# A minibinder for a Bacillota anti-sigma factor antagonist

The target, an anti-sigma factor antagonist: MENKIRISTFDNGLIIKISGELDSYKTLAYKTKIRKEMERSQPLYLIFDFKNLQFLDSAGIGLVLGRYNEVKNYGGEVGVIGLSSYAEKIVKISGLSSVIGIYKSLAQFKKEVEVKNG

The starting 66-residue binder: SSNEAYEEVAEALMAEIEKYPDEFAEIAKKHGMTLEEFYEGLKNGEESEELFAVFQEFLLLALKKQ

In silico complex, binder last:
Amino acid sequence: MENKIRISTFDNGLIIKISGELDSYKTLAYKTKIRKEMERSQPLYLIFDFKNLQFLDSAGIGLVLGRYNEVKNYGGEVGVIGLSSYAEKIVKISGLSSVIGIYKSLAQFKKEVEVKNG
Amino acid sequence: SSNEAYEEVAEALMAEIEKYPDEFAEIAKKHGMTLEEFYEGLKNGEESEELFAVFQEFLLLALKKQ
């Protein structure tokens, strides 16, 4: 599977889809790209789509955590979708699940989060 | 300016570390840092290669202990 990042928009949010494997070089490049889009749009919702991520490690955890910390500065929220059962264990044991929501899909996120805020 | 998310994650991970402090300390030492240095780095949002390497080994050890 090709290593890539795709950032797309929806109403009040960004969806960040990461495919393949993360390493420290790619994580740094992806951070820069994500931050640029966040500065431009200041999304209320930031969704990481990990459906096609082959392996979630500490670098991936750090990538999400850093963007959550930035989004929180203006009252936004972060969610993660598409986690495998193994990746979900990693997210929980890292402590990341204490600050972000885990959802099965974007549709579930919208139903639970946008309705709650609407 | 605020590191609340980093602090919350670092505190959650520290709770796991305190269950097996000698094993986690040995991992940190292998990478040239103490547990305190790792905790402070994570809490402050440090993005060093060594911090992430220690963090990765901590995650794998914590998962193994479940």
């Amino acid at each position: 599977m090709e290593n890539k990042i795709r950032i797309s928009t929806f109403d009040n949010g960004l969806i960040i889809k990461i495919s393949g494997e993360l390493d420290s070089y790619k994580t740094l490049a992806y951070k820069t790209k994500i931050r640029k889009e966040m500065e431009r749009s200041q999304p209320l919702y930031l969704i990481f789509d990990f459906k096609n991520l082959q392996f979630l490690d500490s670098a991936g955890i750090g990538l999400v955590l850093g963007r959550y910390n930035e989004v929180k500065n203006y009252g936004g929220e972060v969610g993660v979708i598409g986690l495998s059962s193994y990746a979900e264990k990693i997210v929980k044991i890292s402590g990341l699940s204490s600050v972000i929501g885990i959802y099965k899909s974007l549709a579930q996120f919208k139903k639970e989060v946008e309705v709650k805020n609407g | 300016s605020s590191n609340e998310a980093y602090e919350e994650v670092a505190e959650a991970l520290m709770a796991e570390i305190e269950k097996y402090p000698d094993e986690f300390a040995e991992i940190a030492k292998k990478h040239g840092m103490t547990l305190e240095e790792f905790y402070e780095g994570l809490k402050n949002g440090e993005e060093s290669e060594e911090l992430f390497a220690v963090f990765q080994e901590f995650l794998l050890l914590a998962l193994k202990k479940q």

The site is mostly helical. Hydrophobic target residues, including Leu65, Ile93 and Val99, lie among polar ones such as Ser58 and Asn69, and the binder meets them mainly with helices 1 and 4. All structures and outcomes here are computed predictions, not laboratory measurements.

Edits always refer to the binder. Each design is made from, and compared with, the best design so far, and only improvements carry forward.

## Helix 1 and the middle of helix 4

Problem: Is E4R beneficial, detrimental or neutral?

Solution: Neutral, by prediction. Binder Glu4, on helix 1, only grazes target Asn69, as does arginine. Reversing the charge probably matters little so far out on the rim.

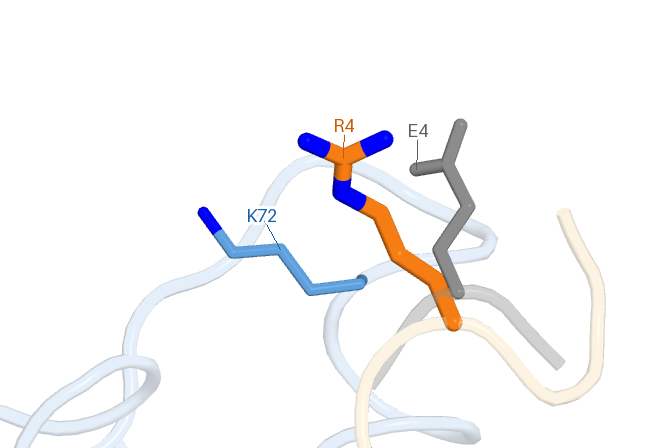
E4R near target Lys72, with the old side chain gray, the new one orange and target residues blue. Throughout, dashed lines are the polar contacts of just the one model drawn; the text follows the consensus of the predictions, so the two can differ.

Problem: Should L59V count as a gain in binding?

Solution: No, predicted binding falls sharply. On helix 4, binder Leu59 rests against target Ser58, Ile93 and Ser94. Valine keeps the last two but loses Ser58, and a new hydrogen bond from binder Gln56 to that serine does not compensate. One carbon smaller, valine may underfill the space.

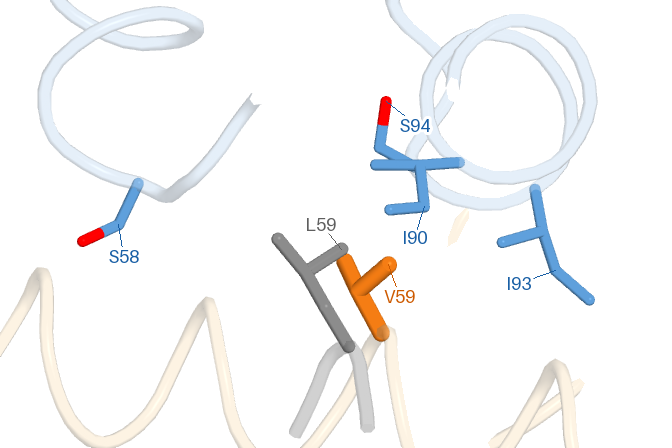
L59V with target Ser58, Ile90, Ile93 and Ser94.

Problem: What is the call on Y6E: keep, cut or indifferent?

Solution: Cut; modelled binding is far worse. Binder Tyr6, on helix 1, lies against target Leu65 and Asn69. Glutamate still touches the leucine and hydrogen-bonds to the asparagine, but binder Phe52 loses its packing with target Ser58 and Gly62. Despite new contacts elsewhere, a charged group seems a poor substitute for the broad ring.

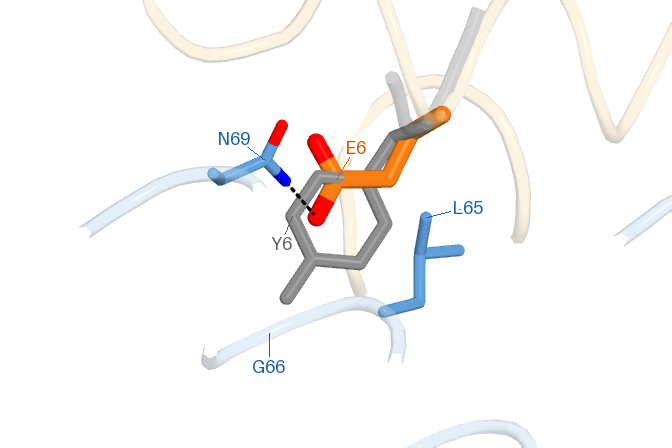
Y6E with target Leu65, Gly66 and Asn69.

Problem: Is Y6L cause for worry?

Solution: Yes, binding is predicted to worsen greatly. Leucine meets target Leu65 and Asn69 as tyrosine does, but nearby contacts shift, and binder Ser2 loses its backbone hydrogen bond to that asparagine. Hydrophobicity alone appears insufficient; the ring's size and shape may help seat helix 1.

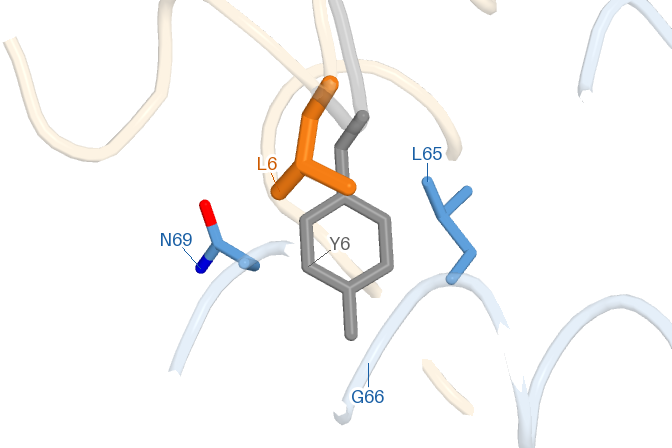
Y6L with target Leu65, Gly66 and Asn69.

Problem: Which label fits E4Q: beneficial, detrimental or neutral?

Solution: Neutral, as computed. Glutamine, like glutamate, merely brushes target Asn69. Negative, positive and uncharged side chains all fare alike at binder position 4.

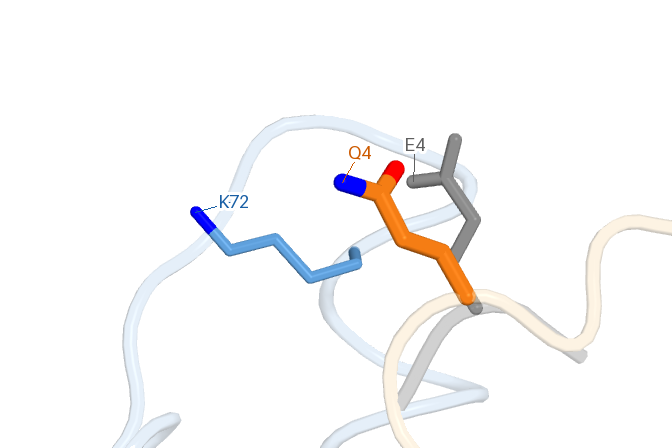
E4Q near target Lys72.

## Around target Ser58 and Leu65

Problem: Do V9Y, E49T and F52Q together gain binding?

Solution: No, they are predicted to lose binding. On helix 1, binder Val9 touches only target Leu65, whereas tyrosine also reaches Ile61, Ser94, Gly95, Leu96 and Val99 and hydrogen-bonds to the Ser94 backbone. On helix 4, binder Thr49 loses glutamate's faint contact with target Ser24, and binder Gln52 loses phenylalanine's packing against target Ser58 and Gly62.

Binder Phe55 and Leu59 also part from target Ser94 and Ile93, respectively. The bulky tyrosine may crowd helix 4, though this design cannot separate the edits.

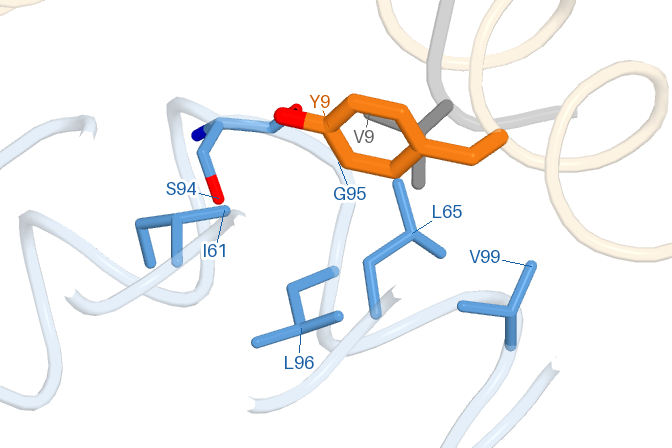
V9Y with target Ile61, Leu65, Ser94, Gly95, Leu96 and Val99.

Problem: Keep, cut or indifferent: Y6A with Q56L and L63N?

Solution: Cut; expected binding is much worse. The binder cannot be placed reliably, so its new contacts are unknown. Alanine removes the ring at binder position 6. On helix 4, leucine cannot supply the side-chain hydrogen bond from binder Gln56 to the target Ser58 backbone, and polar asparagine replaces a leucine lying against target Tyr86 and Lys89. Any of these could contribute.

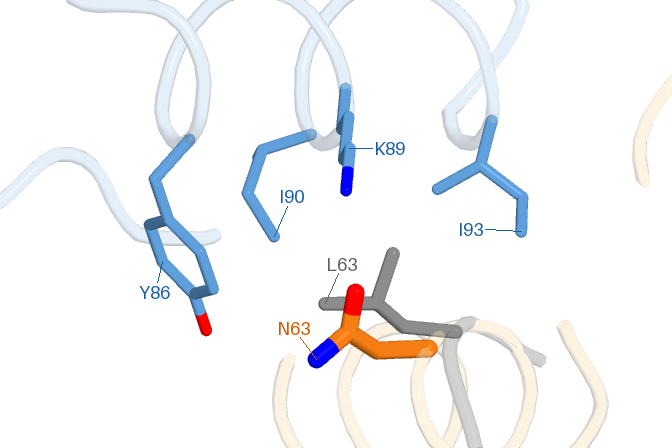
L63N, laid onto the earlier design's pose, with target Tyr86, Lys89, Ile90 and Ile93.

Problem: Should F52Q alone raise concern?

Solution: No, it seems to leave predicted binding alone. Binder position 52 keeps its backbone hydrogen bond to target Ser58 and trades ring packing against Ser58 and Gly62 for another hydrogen bond to the serine. The trade appears even, suggesting that the earlier loss involves V9Y, E49T or the combination.

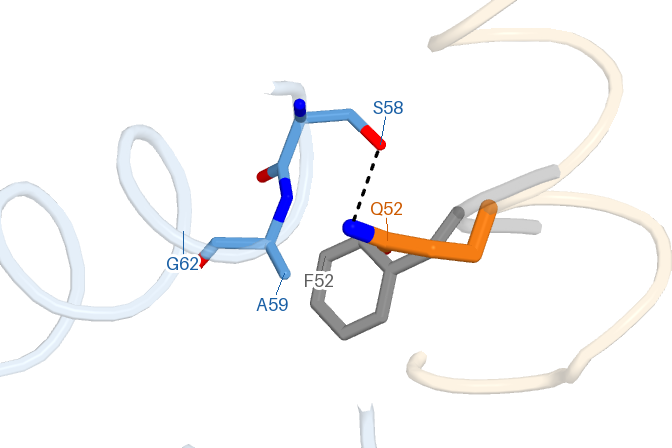
F52Q with target Ser58, Ala59 and Gly62.

Problem: Are Y6M, F52N and A62N together beneficial, detrimental or neutral?

Solution: Strongly detrimental, by prediction. No trustworthy arrangement emerges, so only the old contacts offer clues. The binder gives up the rings facing target Leu65 and Gly62, while its helix 4 Ala62, beside target Ile93, becomes larger and polar. Losing binder Tyr6 is a plausible cause, but is not isolated here.

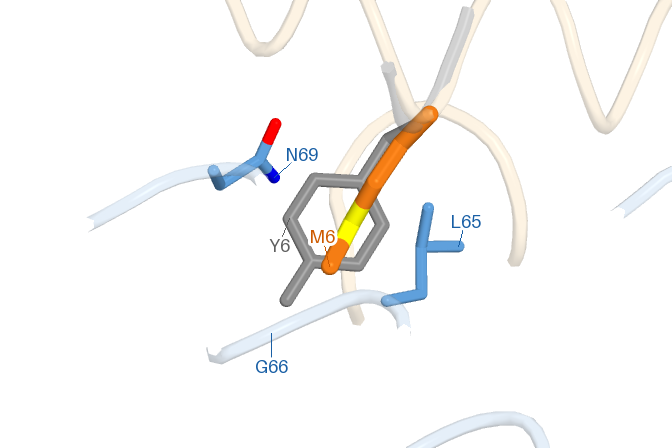
Y6M with target Leu65, Gly66 and Asn69.

Problem: Is Q56S a gain-of-binding edit?

Solution: No, modelled binding weakens. Serine keeps the hydrogen bond to the target Ser58 backbone and adds one to its side chain, but loses glutamine's packing against target Asp57. Binder Phe52 also stops packing against target Ser58. Glutamine's reach may be worth more than the extra bond.

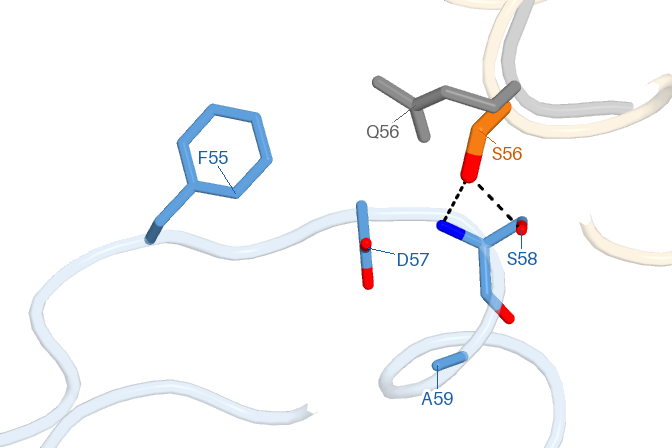
Q56S with target Phe55, Asp57, Ser58 and Ala59.

## The patch around target Val99

Problem: What is the call on E8I: keep, cut or indifferent?

Solution: Keep; predicted binding improves, making this the best design so far. Binder Glu8, on helix 1, sits against target Val99, and isoleucine probably suits that nonpolar neighbour better. Binder Ala5 now reaches target Val99, binder Val9 reaches target Ser94, and binder Tyr6 hydrogen-bonds to the target Gly66 backbone, although helix 4 loses some packing.

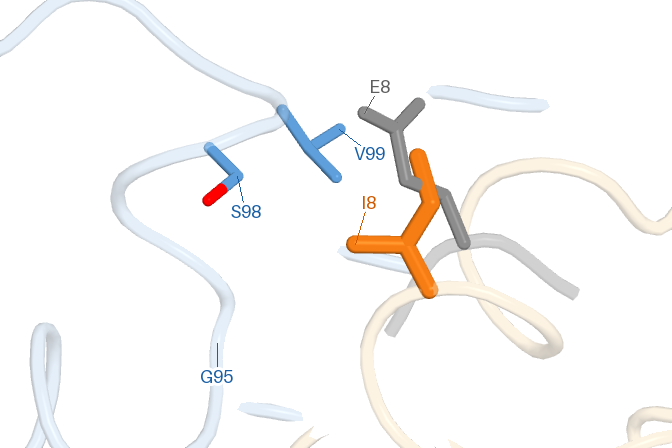
E8I with target Gly95, Ser98 and Val99.

Problem: Is adding A5P, L13A and F55W cause for worry?

Solution: No, they are expected to enhance binding, and all three join E8I in the best design so far. Binder Ala5 touches target Tyr68 and Val99; proline adds Leu65, Asn69 and Lys72. Proline is often tolerated near the start of a helix, where its missing backbone hydrogen costs little.

Further along helix 1, binder Ala13 gives up leucine's glancing contact with target Ile93. On helix 4, binder Trp55 meets target Ser58 and Ile61 as phenylalanine does, and binder Leu59 regains target Ile93. Proline's wider contact may help, but the credit belongs to the set.

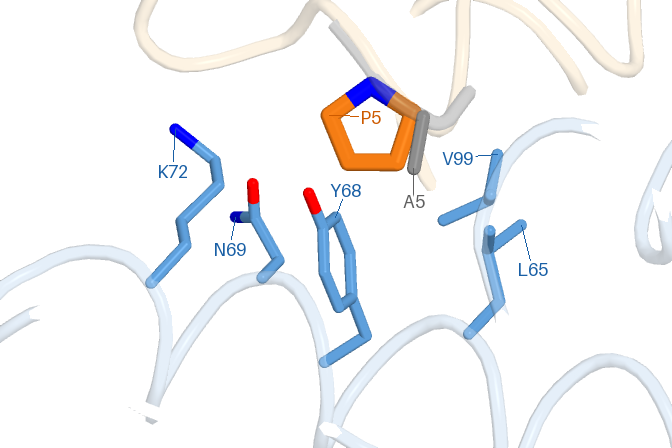
A5P with target Leu65, Tyr68, Asn69, Lys72 and Val99.

## Helix 3 and the contact helices

Problem: Is E37D beneficial, detrimental or neutral?

Solution: Neutral in the prediction. Neither acidic side chain at this helix 3 position makes lasting contact with the target. Binder Ser2 loses its backbone hydrogen bond to target Asn69 at no evident cost, so that bond alone is unlikely to explain the Y6L result.

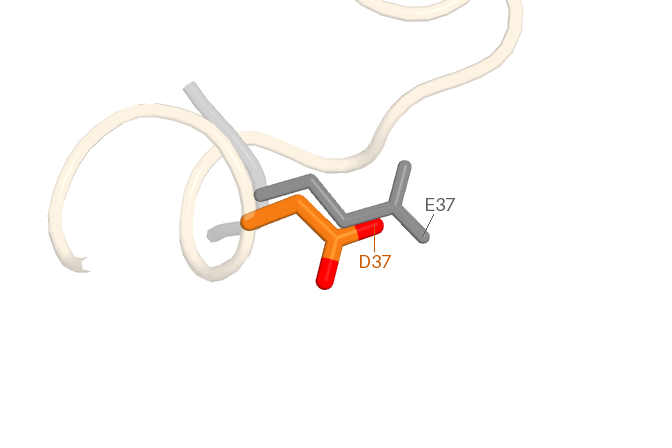
E37D, with no target residue close enough to draw.

Problem: Do A13M, A15E and L59I together gain binding?

Solution: No, computed binding is about the same. On helix 1, binder Met13 gains contact with target Ser94, while position 15 stays off the interface. Binder Ile59 keeps target Ile90 and Ser94 but loses Ser58 and Ile93. Isoleucine, unlike valine, preserves leucine's bulk, which may suffice; alternatively, methionine may offset a loss.

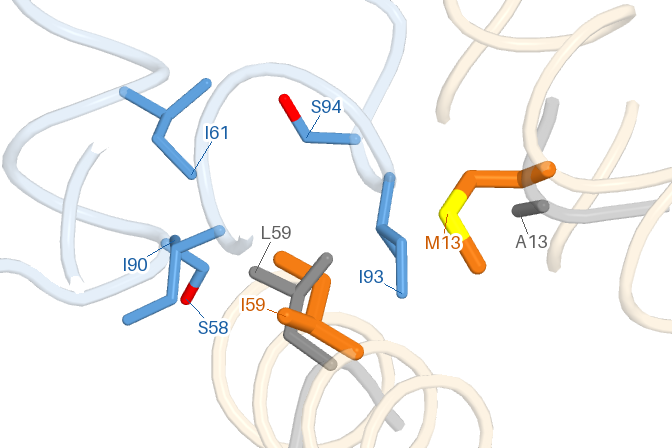
L59I and A13M with target Ser58, Ile61, Ile90, Ile93 and Ser94.

Problem: Keep, cut or indifferent: Y6H with I8L and E47G?

Solution: Cut; predicted binding worsens. Binder His6 still meets target Leu65 and Asn69, and binder Leu8 still meets target Val99. Glycine removes the salt bridge between binder loop residue Glu47 and target Lys31. That is the most visible loss, but the smaller ring or leucine's different branching could also matter.

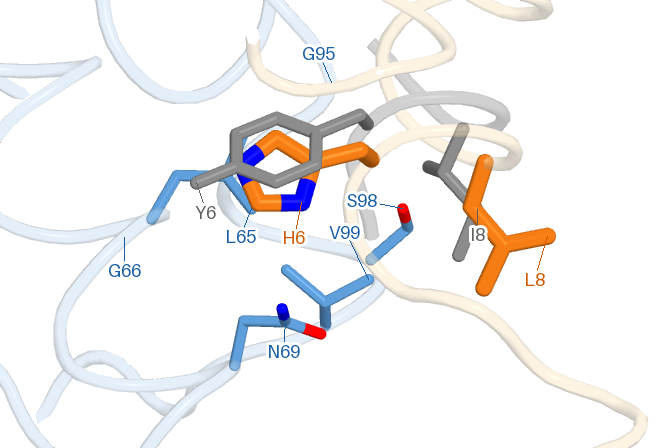
Y6H and I8L with target Leu65, Gly66, Asn69, Gly95, Ser98 and Val99.

## The polar rim

Problem: Should E49D raise concern?

Solution: No, modelled binding holds steady. Binder Glu49 by now both touches and hydrogen-bonds to target Ser24. The shorter aspartate keeps only the bond, suggesting that the packing adds little.

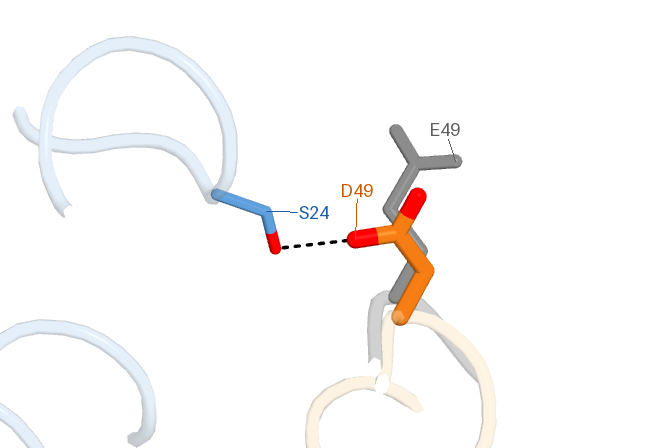
E49D with target Ser24.

Problem: Which label fits S2N: beneficial, detrimental or neutral?

Solution: Neutral, as predicted. In the binder's opening loop, the backbone hydrogen bond at position 2 moves from target Asn69 to Lys72. Either partner seems to serve.

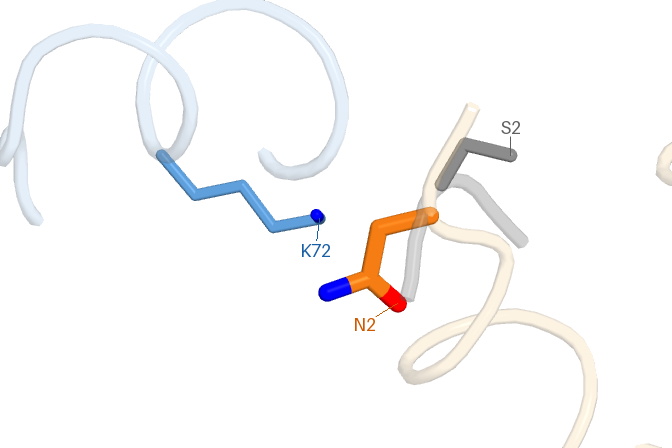
S2N with target Lys72.

## What the target wants

The best design overall carries A5P, E8I, L13A and F55W. It has a confidently modelled interface and is predicted to bind far better than the start.

Its sequence: SSNEPYEIVAEAAMAEIEKYPDEFAEIAKKHGMTLEEFYEGLKNGEESEELFAVWQEFLLLALKKQ

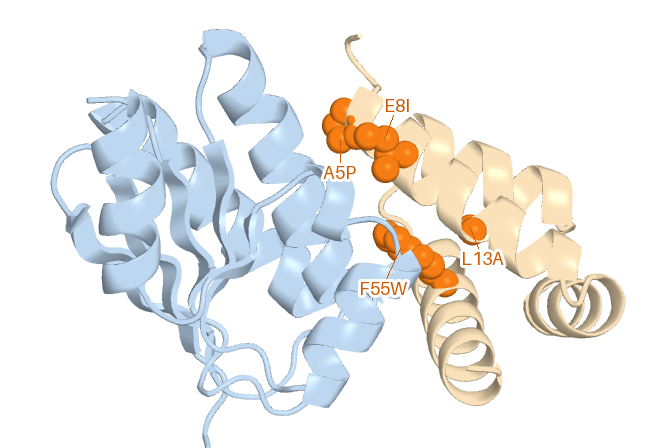
The final complex, with the target pale blue, the binder pale orange and side chains that differ from the start as orange spheres.

On binder helix 1, the predictions favor tyrosine at 6, against target Leu65 and Asn69, and nonpolar isoleucine at 8, against target Val99. On helix 4, they favor glutamine at 56, spanning target Asp57 and Ser58, and a leucine-sized hydrophobe at 59, near target Ile93. Binder Pro5, Ala13 and Trp55 are favored as a group. Binder Leu63 and the Glu47 salt bridge seem worth retaining, though neither is tested alone.

Binder positions 2, 4, 37, 49 and 52 tolerate the single edits tried. The predictions argue against replacing binder Tyr6, shortening Gln56 or Leu59 and, less certainly, putting a bulky ring at position 9.